Notebook on an antibody Fv against a four helix bundle protein from Chitinophagaceae

The target was a four helix bundle protein from Chitinophagaceae, and the sequence used may be one domain of it. The binder was an antibody Fv, a VH and a VL domain. Residues are numbered sequentially along each chain shown, not by an antibody numbering scheme.

Target sequence: MFLKLNHQKLDVYDASQRLVFECYKLCKSLPPEERFGMISQVRRAALSIHLNISEGASRKSQTERKRYYEIARGSIVELDASLDVANSLNYIRKEDISDLGKAIIRCFQILSGLMR

Starting binder sequences: VH: EVQLQQSGPELVQPGASVKISCKTSGYPYIIFRFHWVKQSHGKSLEWIGGIIRRNGETSYKQSFKDKATLTVDKSSSTAYMELNSLTSEDSAVYYCATIHFLYWGQGTLVTVSA VL: DILLTQSPAILSVSPGERVSFSCRASQSVSKNLHWFQQRINGSPRLLIEYASSSLSGIPSRFSGSGSGTDFTLTINSVESEDIADYYCQQTYSLPPTFGSGTKLEIK

Backbone model:
């Protein structure tokens, strides 16, 4: 509500928004019985990524920024692992979620760069 | 599935103001930044600014800070851009875009007549 | 502001030909360079993001390459529906900026 993001963080913020969008799109293809299971977990992981990126971007200390970015990156790995489960259950095919896959890779790369 | 519907064309006099709306349909849009882009006839695209629906946070290109005002309606899925003190140089098509420029509105033609 | 220079301003080709669009940035934008298509009377359409990543639903004949300051959009076999203006955009730093555009014409 009161936070201002500087221009140096525009790309990571917008990239995480794209990742959240792709996650929500994926959830529309998951079966309704997963509403309180996998759908809830995917949405929670996506929000965690976005919130920790936003929190890290607000910190002046490099050490504090890195801590939040590490949490966000960990949530990306958790999300990717959830997609492995969804694929194993035949809810999705890898080729049908290529945009989500690209968004995952992009966010991971940007975060890793910011943590250097 | 995500659609951005902009308000219709405007014919206005110099010195007036105009307010363009951009309404989203589809889900989710609460955390997304809405971008506004100007395209003058025969010219390229120029970013004006952006606004986050969730918290109303704005960013502007320096040249538009005194020209444009971006707002959002908390109760609807609508972003607004107001252009003030219009001159012939403001005649253009104005677009809204969201989700890292993935979705664009249809454009709103603004014509400032002499 | 980062200036994006597109060349040439107009490309005139026959159907089936390979065509390349050039975009040069005034300073490095890493891979934060995106390509848009705009048909006459249409809105911009995102084709390629982050230099080389195609979106789902974009024909496979479109591809992008480059990093830093020099970027290329390629159509490996032009079709009549590809008649449009093409723009590059950087999102590396504020403000995001667009190139001057390249118009594709079919002979």
């Amino acid at each position: 509500m009161f936070l201002k993001l500087n221009h140096q963080k525009l790309d990571v913020y917008d990239a995480s928004q794209r990742l959240v969008f792709e996650c929500y799109k994926l959830c529309k293809s998951l079966p309704p019985e997963e509403r309180f299971g996998m759908i809830s977990q995917v949405r929670r992981a996506a929000l965690s990524i976005h919130l920790n990126i936003s929190e890290g971007a607000s910190r002046k200390s490099q050490t504090e920024r890195k801590r939040y970015y590490e949490i966000a990156r960990g949530s990306i790995v958790e999300l990717d692992a959830s997609l492995d489960v969804a694929n194993s259950l035949n809810y999705i095919r890898k080729e049908d979620i290529s945009d989500l896959g690209k968004a995952i890779i992009r966010c991971f790369q940007i975060l890793s760069g910011l943590m250097r | 599935e995500v659609q951005l519907q902009q308000s219709g064309p405007e014919l206005v006099q110099p010195g007036a103001s105009v307010k363009i709306s951009c309404k989203t349909s589809g889900y989710p849009y609460i955390i997304f930044r809405f971008h506004w882009v100007k395209q003058s006839h025969g010219k390229s695209l120029e970013w004006i600014g952006g606004i986050i629906r969730r918290n109303g946070e704005t960013s502007y290109k320096q040249s538009f800070k005194d020209k444009a005002t971006l707002t959002v309606d908390k109760s609807s899925s609508t972003a607004y851009m107001e252009l003030n003190s219009l001159t012939s140089e403001d005649s253009a098509v104005y677009y809204c875009a969201t989700i890292h420029f993935l979705y664009w509105g249809q454009g709103t033609l603004v014509t400032v007549s002499a | 502001d980062i200036l994006l220079t597109q060349s040439p301003a107009i490309l005139s080709v026959s159907p089936g030909e390979r065509v390349s669009f050039s975009c040069r940035a005034s300073q490095s934008v890493s891979k934060n360079l995106h390509w848009f298509q705009q048909r006459i009377n249409g809105s911009p359409r995102l084709l390629i993001e982050y230099a080389s990543s195609s979106l789902s639903g974009i024909p496979s004949r479109f591809s992008g390459s480059g990093s830093g300051t020099d970027f290329t959009l390629t159509i490996n076999s032009v079709e009549s529906e590809d008649i449009a203006d093409y723009y590059c955009q950087q999102t590396y730093s504020l403000p995001p900026t667009f190139g001057s555009g390249t118009k594709l014409e079919i002979k």

Every structure and every outcome below was computed, and none was measured. Whether any of these designs really binds is unknown.

The site lay almost wholly on helices of the target. One stretch ran from Asn6 to Lys28, a second part came from Ser98 to Ile110, and Leu47 and His50 sat at the edge. It mixed greasy residues (Leu10, Val20, Phe21), tyrosines (Tyr13, Tyr24), acids (Asp11, Asp14, Asp99) and bases (Lys9, Arg18, Lys102, Arg106).

In the starting model, VH covered much of the first stretch. Its Arg33 formed a salt bridge with target Asp14, His35 hydrogen-bonded to the same aspartate, and Ile99 lay against target Arg18 and Phe21. VL reached across to the second part. Its Glu49 paired with target Arg18, Tyr50 met target Asp11 and Arg106, Ser54 and Ser56 bonded to target Lys102 and Asp99, and Leu94 rested on target Leu10. This was the first parent sequence.

Trial 1 combined VH I52Y, in CDR-H2, with VL Y50I, in CDR-L2. The pair was less likely to bind than the parent sequence, by the model, and was dropped. In the parent, Ile52 packed against target Tyr13, while Tyr50 hydrogen-bonded to target Asp11 and lay on target Arg106. The variant could not be placed reliably, so there were no new contacts to compare. Isoleucine has no polar group for an aspartate, which may explain part of the loss, but the two substitutions were not separated.

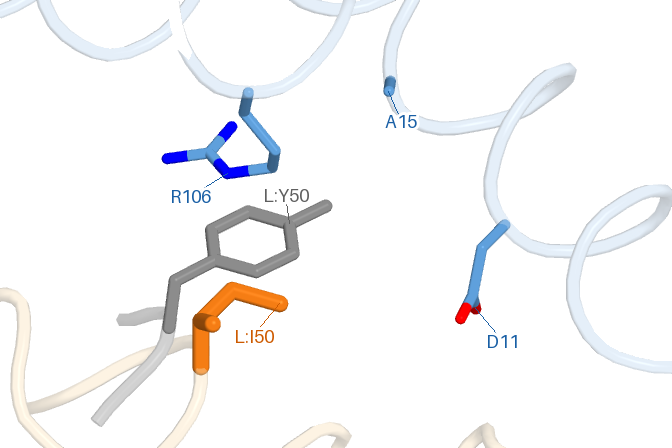
VL Y50I near target Asp11, Ala15 and Arg106, with the old side chain in gray, the new one in orange and the target's residues in blue. These views use one predicted model apiece and draw its polar contacts as dashes; the text goes by what most predictions agree on, which may be fewer bonds.

Trial 2 paired VH I99K, in CDR-H3, with VL L94D, in CDR-L3. Predicted affinity decreased greatly, and the parent sequence stood. Ile99 had packed on target Arg18 and Phe21, and Leu94 on target Leu10. No trustworthy pose came back for the variant. Both substitutions put a charge where a greasy side chain had met a greasy residue of the target, a likely reason for the drop, though the share of each is unknown.

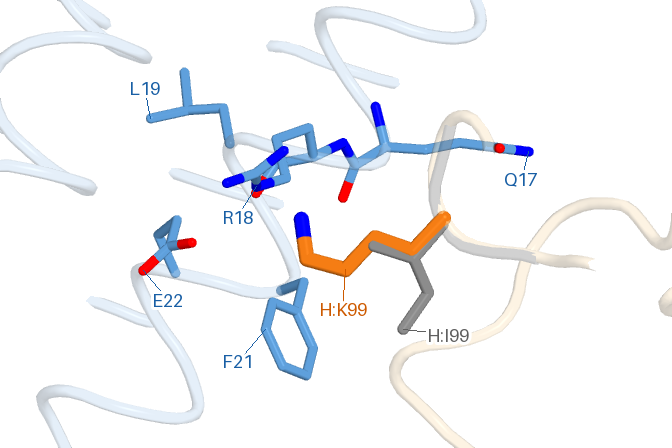
VH I99K laid onto the earlier design's pose, with target Gln17, Arg18, Leu19, Phe21 and Glu22.

Trial 3 joined VH R33Y, in CDR-H1, to VL K31D, in CDR-L1. The model gave a predicted gain, and both substitutions were carried forward into a new parent sequence. At position 33 the contacts thinned: the salt bridge with target Asp14 and the backbone hydrogen bond to target Gln17 went, and Tyr33 kept only the packing on target Leu10. Nearby, VH Ile30 now met target Val20, Phe21 and Tyr24, while Ile31 lost its contacts with Gln17, Val20 and His50. VL residue 31 lay at the fringe of target Arg106 before and after. An acid should suit that arginine better than a lysine does, so K31D may have helped, but this trial could not show which substitution mattered.

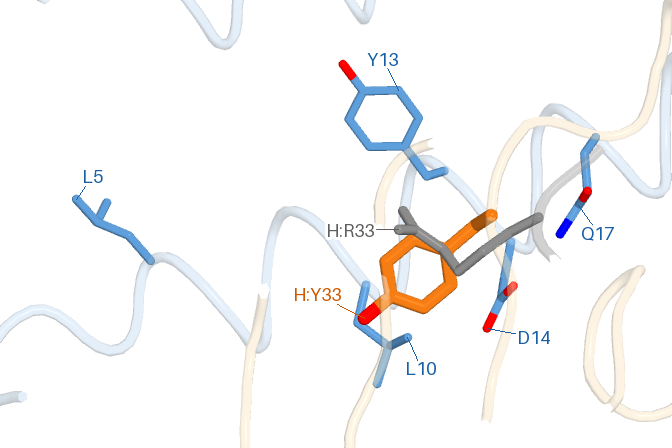
VH R33Y beside target Leu5, Leu10, Tyr13, Asp14 and Gln17.

Trial 4 tested VH I99P alone. It brought a large predicted loss, and the parent sequence was kept. Ile99 of the parent packed on target Gln17, Arg18 and Phe21, and the proline variant gave no dependable model of its contacts. Proline is greasy too, so loss of polarity match is not the issue; its smaller, rigid ring probably could not replace isoleucine in the loop.

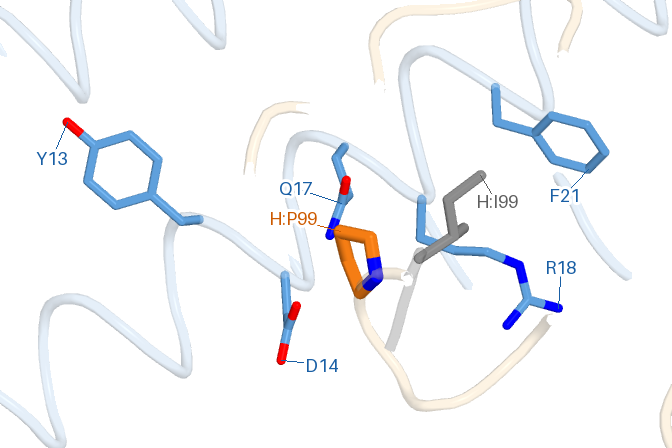
VH I99P laid onto the earlier design's pose, with target Tyr13, Asp14, Gln17, Arg18 and Phe21.

Trial 5 put VH H35F, in CDR-H1, together with VL N32Y, in CDR-L1. The variant was far less likely to bind, by the model, and neither substitution was kept. His35 had hydrogen-bonded to target Asp14, whereas Asn32 had only grazed target Arg106. The new interface could not be modelled with confidence. Phenylalanine cannot form the side-chain hydrogen bond that histidine made, which makes H35F the likelier source of the loss, but the trial did not isolate it.

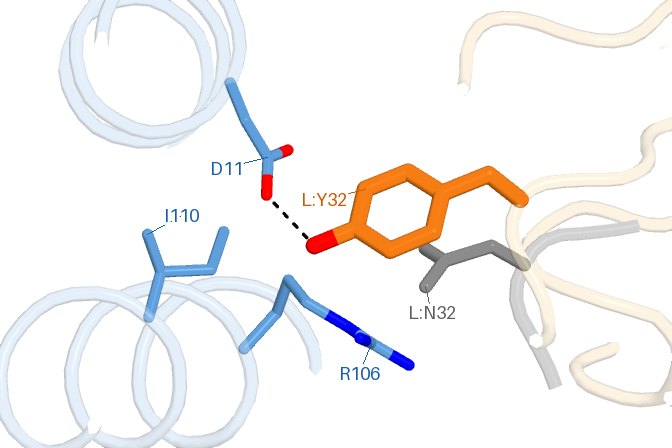
VL N32Y near target Asp11, Arg106 and Ile110.

Trial 6 held two VL substitutions, S54R in CDR-L2 and Y92N in CDR-L3. Predicted affinity was essentially unchanged, and the parent sequence remained. Residue 54 kept its backbone hydrogen bond to target Lys102, and residue 92 kept its backbone hydrogen bond to target His7. Since the backbone made both bonds, the side chains could probably be exchanged at little cost.

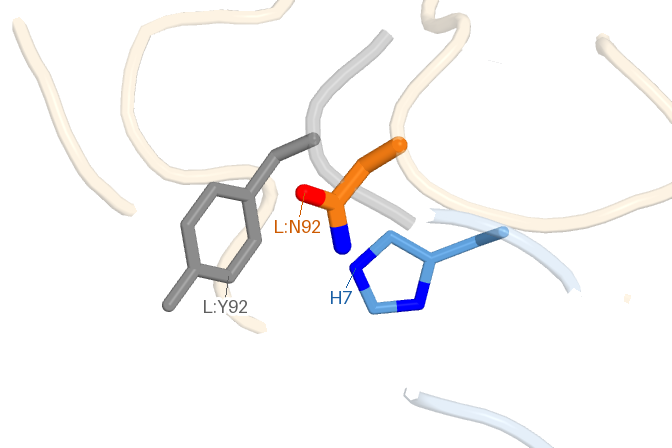
VL Y92N beside target His7.

Trial 7 brought in VH F32N, in CDR-H1, and VL Y50E, in CDR-L2. A large predicted loss followed, and both were discarded. Phe32 had packed on target Gln17, Val20 and His50 and had also made a backbone hydrogen bond to Gln17. Tyr50 had lain on target Arg106. The model settled on no clear arrangement for the variant. Both substitutions removed an aromatic ring from a packed spot, which may be why the pair fared so badly; their separate effects were not tested.

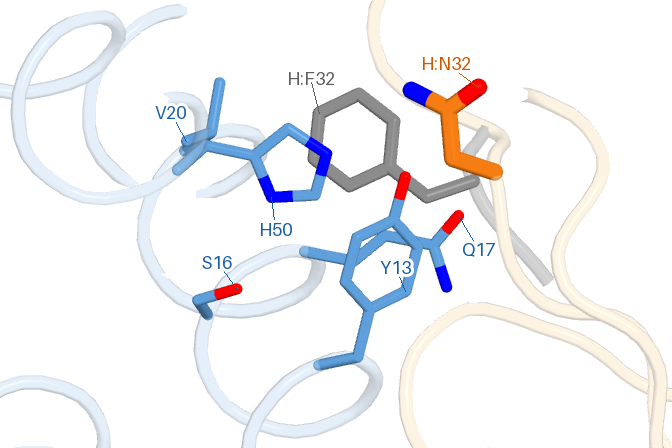
VH F32N with target Tyr13, Ser16, Gln17, Val20 and His50.

Trial 8 set VH I31L, in CDR-H1, alongside VL S56G, in CDR-L2. By the model the variant was about as likely to bind as the parent sequence, which was retained. Residue 31 only skimmed target Gln17 with either side chain. At position 56 the serine's side-chain hydrogen bond to target Asp99 was lost with glycine, but the backbone hydrogen bond to the same aspartate stayed, and that probably softened the change.

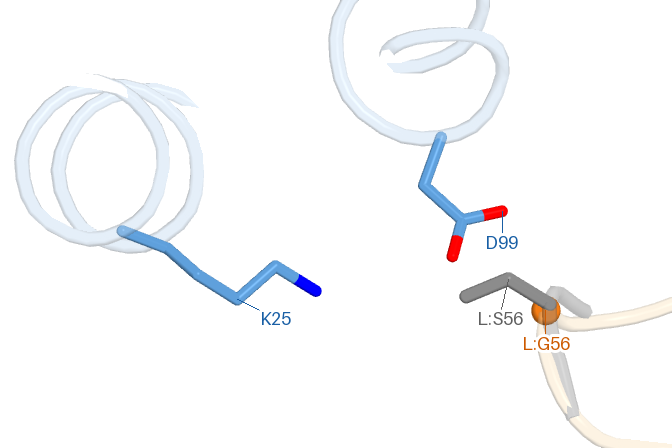
VL S56G near target Lys25 and Asp99.

Trial 9 tested VL E49R, a framework position, by itself. Predicted affinity decreased greatly, and Glu49 stayed in the parent sequence. That glutamate formed a salt bridge with target Arg18. Arginine there would set two positive charges near each other, a probable cause of the loss, although the variant's own pose was too uncertain to read.

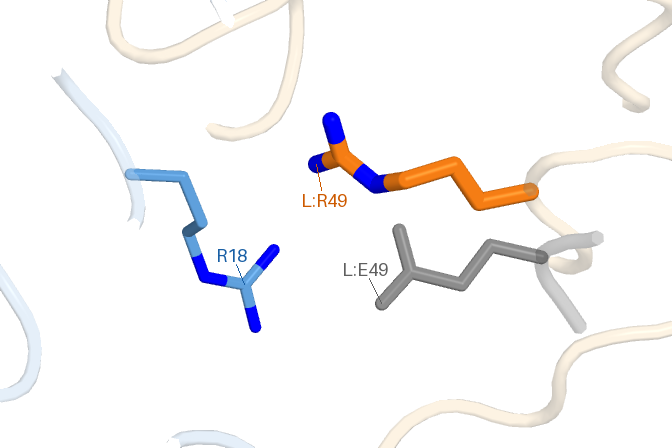
VL E49R facing target Arg18.

Trial 10 changed VH twice, with I31S in CDR-H1 and I99Q in CDR-H3. The result was a large predicted loss, so the parent sequence was unchanged. Ile31 had little contact with target Gln17, while Ile99 packed on target Gln17, Arg18 and Phe21. No firm pose was available for the double variant. Swapping the buried isoleucine for a polar glutamine seems the likelier cause, but a share from I31S cannot be excluded.

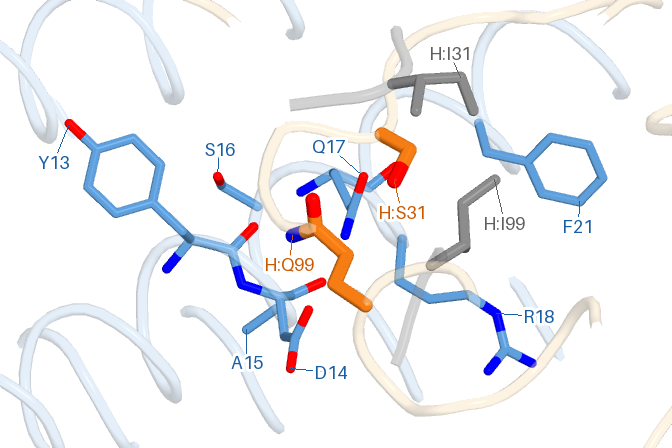
VH I99Q and I31S laid onto the earlier design's pose, with target Tyr13, Asp14, Ala15, Ser16, Gln17, Arg18 and Phe21.

Trial 11 tested VH I52N, in CDR-H2. The model saw no real difference in predicted affinity, and Ile52 was kept. The isoleucine had packed on target Tyr13; the asparagine hardly reached it. In the same model VH Tyr33 moved into contact with Tyr13, which may have made up for the lost packing.

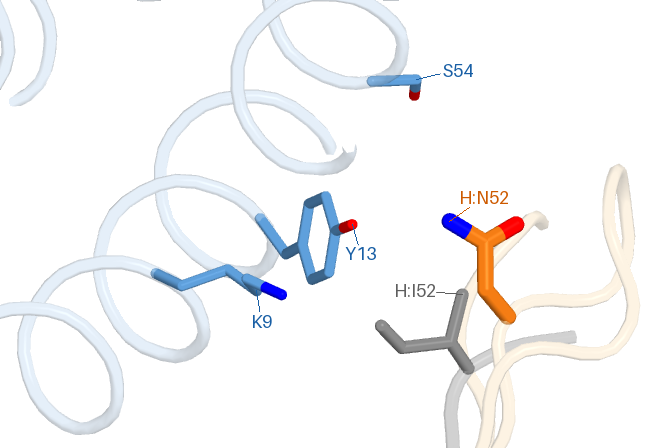
VH I52N near target Lys9, Tyr13 and Ser54.

Trial 12 tested VH Y103M, in CDR-H3. Predicted affinity held level, and the parent sequence was not replaced. Tyrosine and methionine both packed on target Phe21, while VL Leu94 lost a contact with target His7. Methionine is large and greasy enough to cover a phenylalanine, which probably explains the small effect.

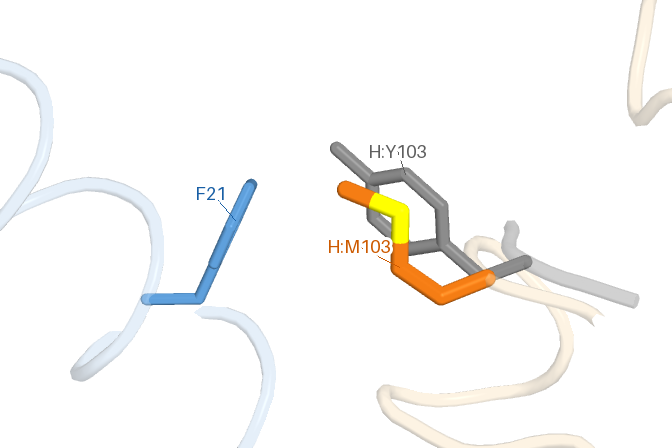
VH Y103M against target Phe21.

Trial 13 combined VH E57W, in CDR-H2, with VH T98D, in CDR-H3. The variant was much less likely to bind, by the model, and was set aside. Glu57 had formed a salt bridge with target Lys9, and Thr98 had hydrogen-bonded to target Gln17. The modelled interface was not reliable enough to show what replaced them. Tryptophan carries no charge to pair with the lysine, which may account for some of the loss, but the part played by T98D is unknown.

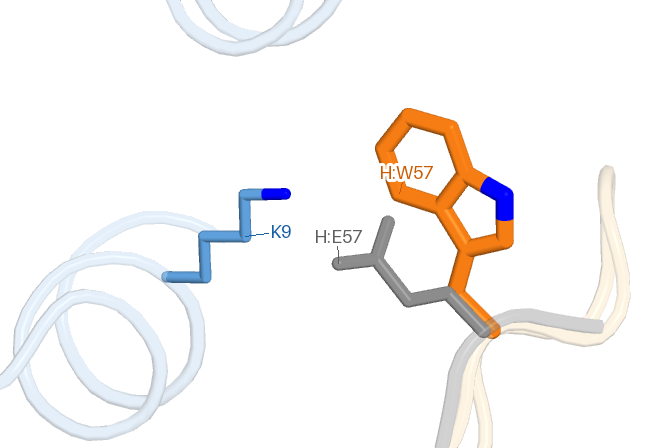
VH E57W laid onto the earlier design's pose, with target Lys9.

Trial 14 held VL N32L, in CDR-L1, and VL L94M, in CDR-L3. Predicted affinity stayed about the same, and neither was adopted. Residue 32 stayed at the margin of target Arg106. Leu94 had packed on target Asn6, His7 and Leu10, and Met94 kept the last two. The two side chains at position 94 are alike in size and greasiness, which fits the flat result.

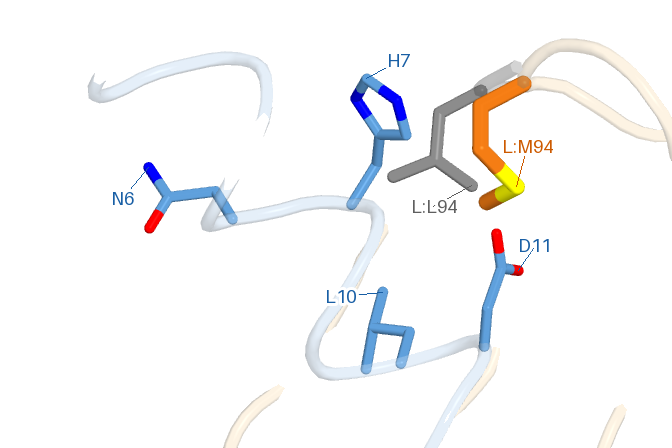
VL L94M with target Asn6, His7, Leu10 and Asp11.

Trial 15 tested VL L94F alone. Again there was no clear predicted gain or loss, and Leu94 remained. Phenylalanine packed on target His7 but gave up the contacts with Asn6 and Leu10. The contacts alone would suggest some loss, and they do not explain why the model saw none.

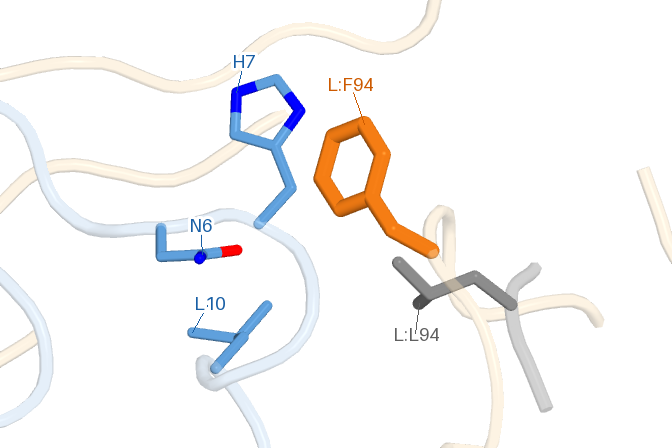
VL L94F beside target Asn6, His7 and Leu10.

Trial 16 tested VH H100Q, in CDR-H3. Predicted affinity increased, and the substitution was carried forward into a new parent sequence. His100 had only packed on target Asp14. Gln100 packed on target Asp14, Ala15 and Arg18, hydrogen-bonded to Arg18 through its side chain, and gained a backbone hydrogen bond to Asp14. VH Tyr33 also packed on target Tyr13. The added polar contacts are a plausible source of the gain, which here belongs to a single substitution.

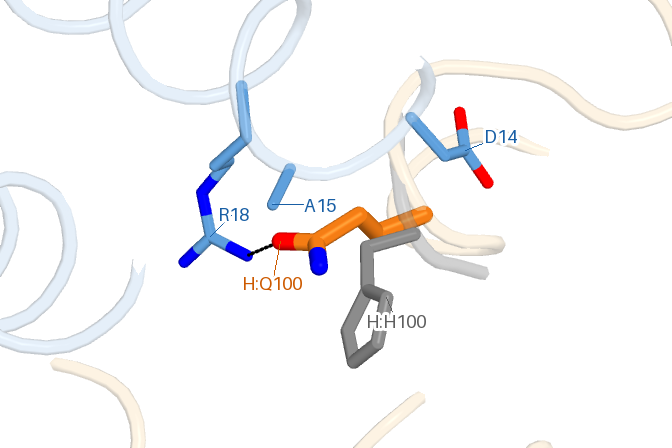
VH H100Q near target Asp14, Ala15 and Arg18.

Trial 17 joined VH Y33R, in CDR-H1, to VL N32Y, in CDR-L1. The variant was more likely to bind than the parent sequence, by the model, and both substitutions were kept. Position 33 thus returned to the arginine of the starting design. Tyr33 had packed on target Leu10 and Tyr13; Arg33 kept both, regained the salt bridge with target Asp14, and added a side-chain hydrogen bond to the backbone of Leu10. In VL, Asn32 had barely met target Asp11, while Tyr32 packed on it. VL Tyr92 gained packing on target His7, and VH Tyr29 lost target Tyr24. The restored charge pair probably helped, but the share of N32Y was not isolated.

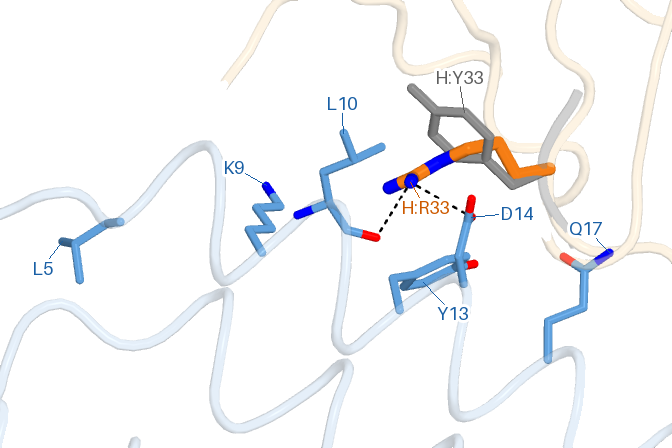
VH Y33R with target Leu5, Lys9, Leu10, Tyr13, Asp14 and Gln17.

The variant from trial 17 was the best overall, with a large predicted gain over the starting design. Because R33Y was later reversed, it differed from the start at only three positions: VH H100Q, VL K31D and VL N32Y.

Final binder sequences: VH: EVQLQQSGPELVQPGASVKISCKTSGYPYIIFRFHWVKQSHGKSLEWIGGIIRRNGETSYKQSFKDKATLTVDKSSSTAYMELNSLTSEDSAVYYCATIQFLYWGQGTLVTVSA VL: DILLTQSPAILSVSPGERVSFSCRASQSVSDYLHWFQQRINGSPRLLIEYASSSLSGIPSRFSGSGSGTDFTLTINSVESEDIADYYCQQTYSLPPTFGSGTKLEIK

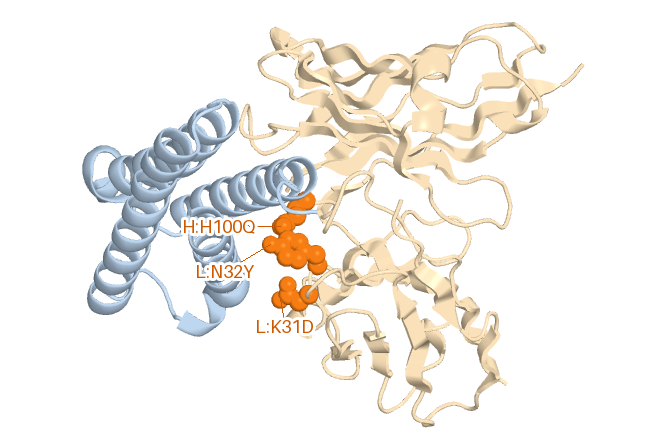
The whole final complex, with the target in pale blue, the binder in pale orange and the side chains that differ from the start as orange spheres.

Taken together, the predictions favored a binder that matched this target's charges and kept its greasy contacts covered. The clearest position was VH 99, which packed on target Gln17, Arg18 and Phe21. Proline alone was costly there, and lysine and glutamine each failed in company with another substitution, so isoleucine was the safe choice. VL 49 called for an acid opposite target Arg18, and reversing its charge was costly on its own. VH 100 favored glutamine, which reached both Asp14 and Arg18.

Other lessons carry more doubt, because the substitutions came in pairs. At VH 33, arginine suited target Asp14, yet tyrosine had been tolerated in a pair that gained. At VL 31, an acid was favored near target Arg106, and the final model showed a salt bridge between them. VL 32 accepted tyrosine in the best design, although the same residue had appeared in a failed pair with H35F. The predictions also leaned toward keeping VH Phe32, His35, Glu57 and Thr98, and VL Tyr50, but none of these was tested alone.

Some positions were forgiving. VL 94 took leucine, methionine or phenylalanine, whereas aspartate appeared only in a failed pair. VH 103 took methionine, and VH 52 took asparagine. VL 54, 56 and 92 held backbone hydrogen bonds to the target that survived a change of side chain. What the predictions advised against was a polar or charged residue at VH 99, a positive charge facing target Arg18, and the loss of side chains that paired with target Asp14 or Lys9.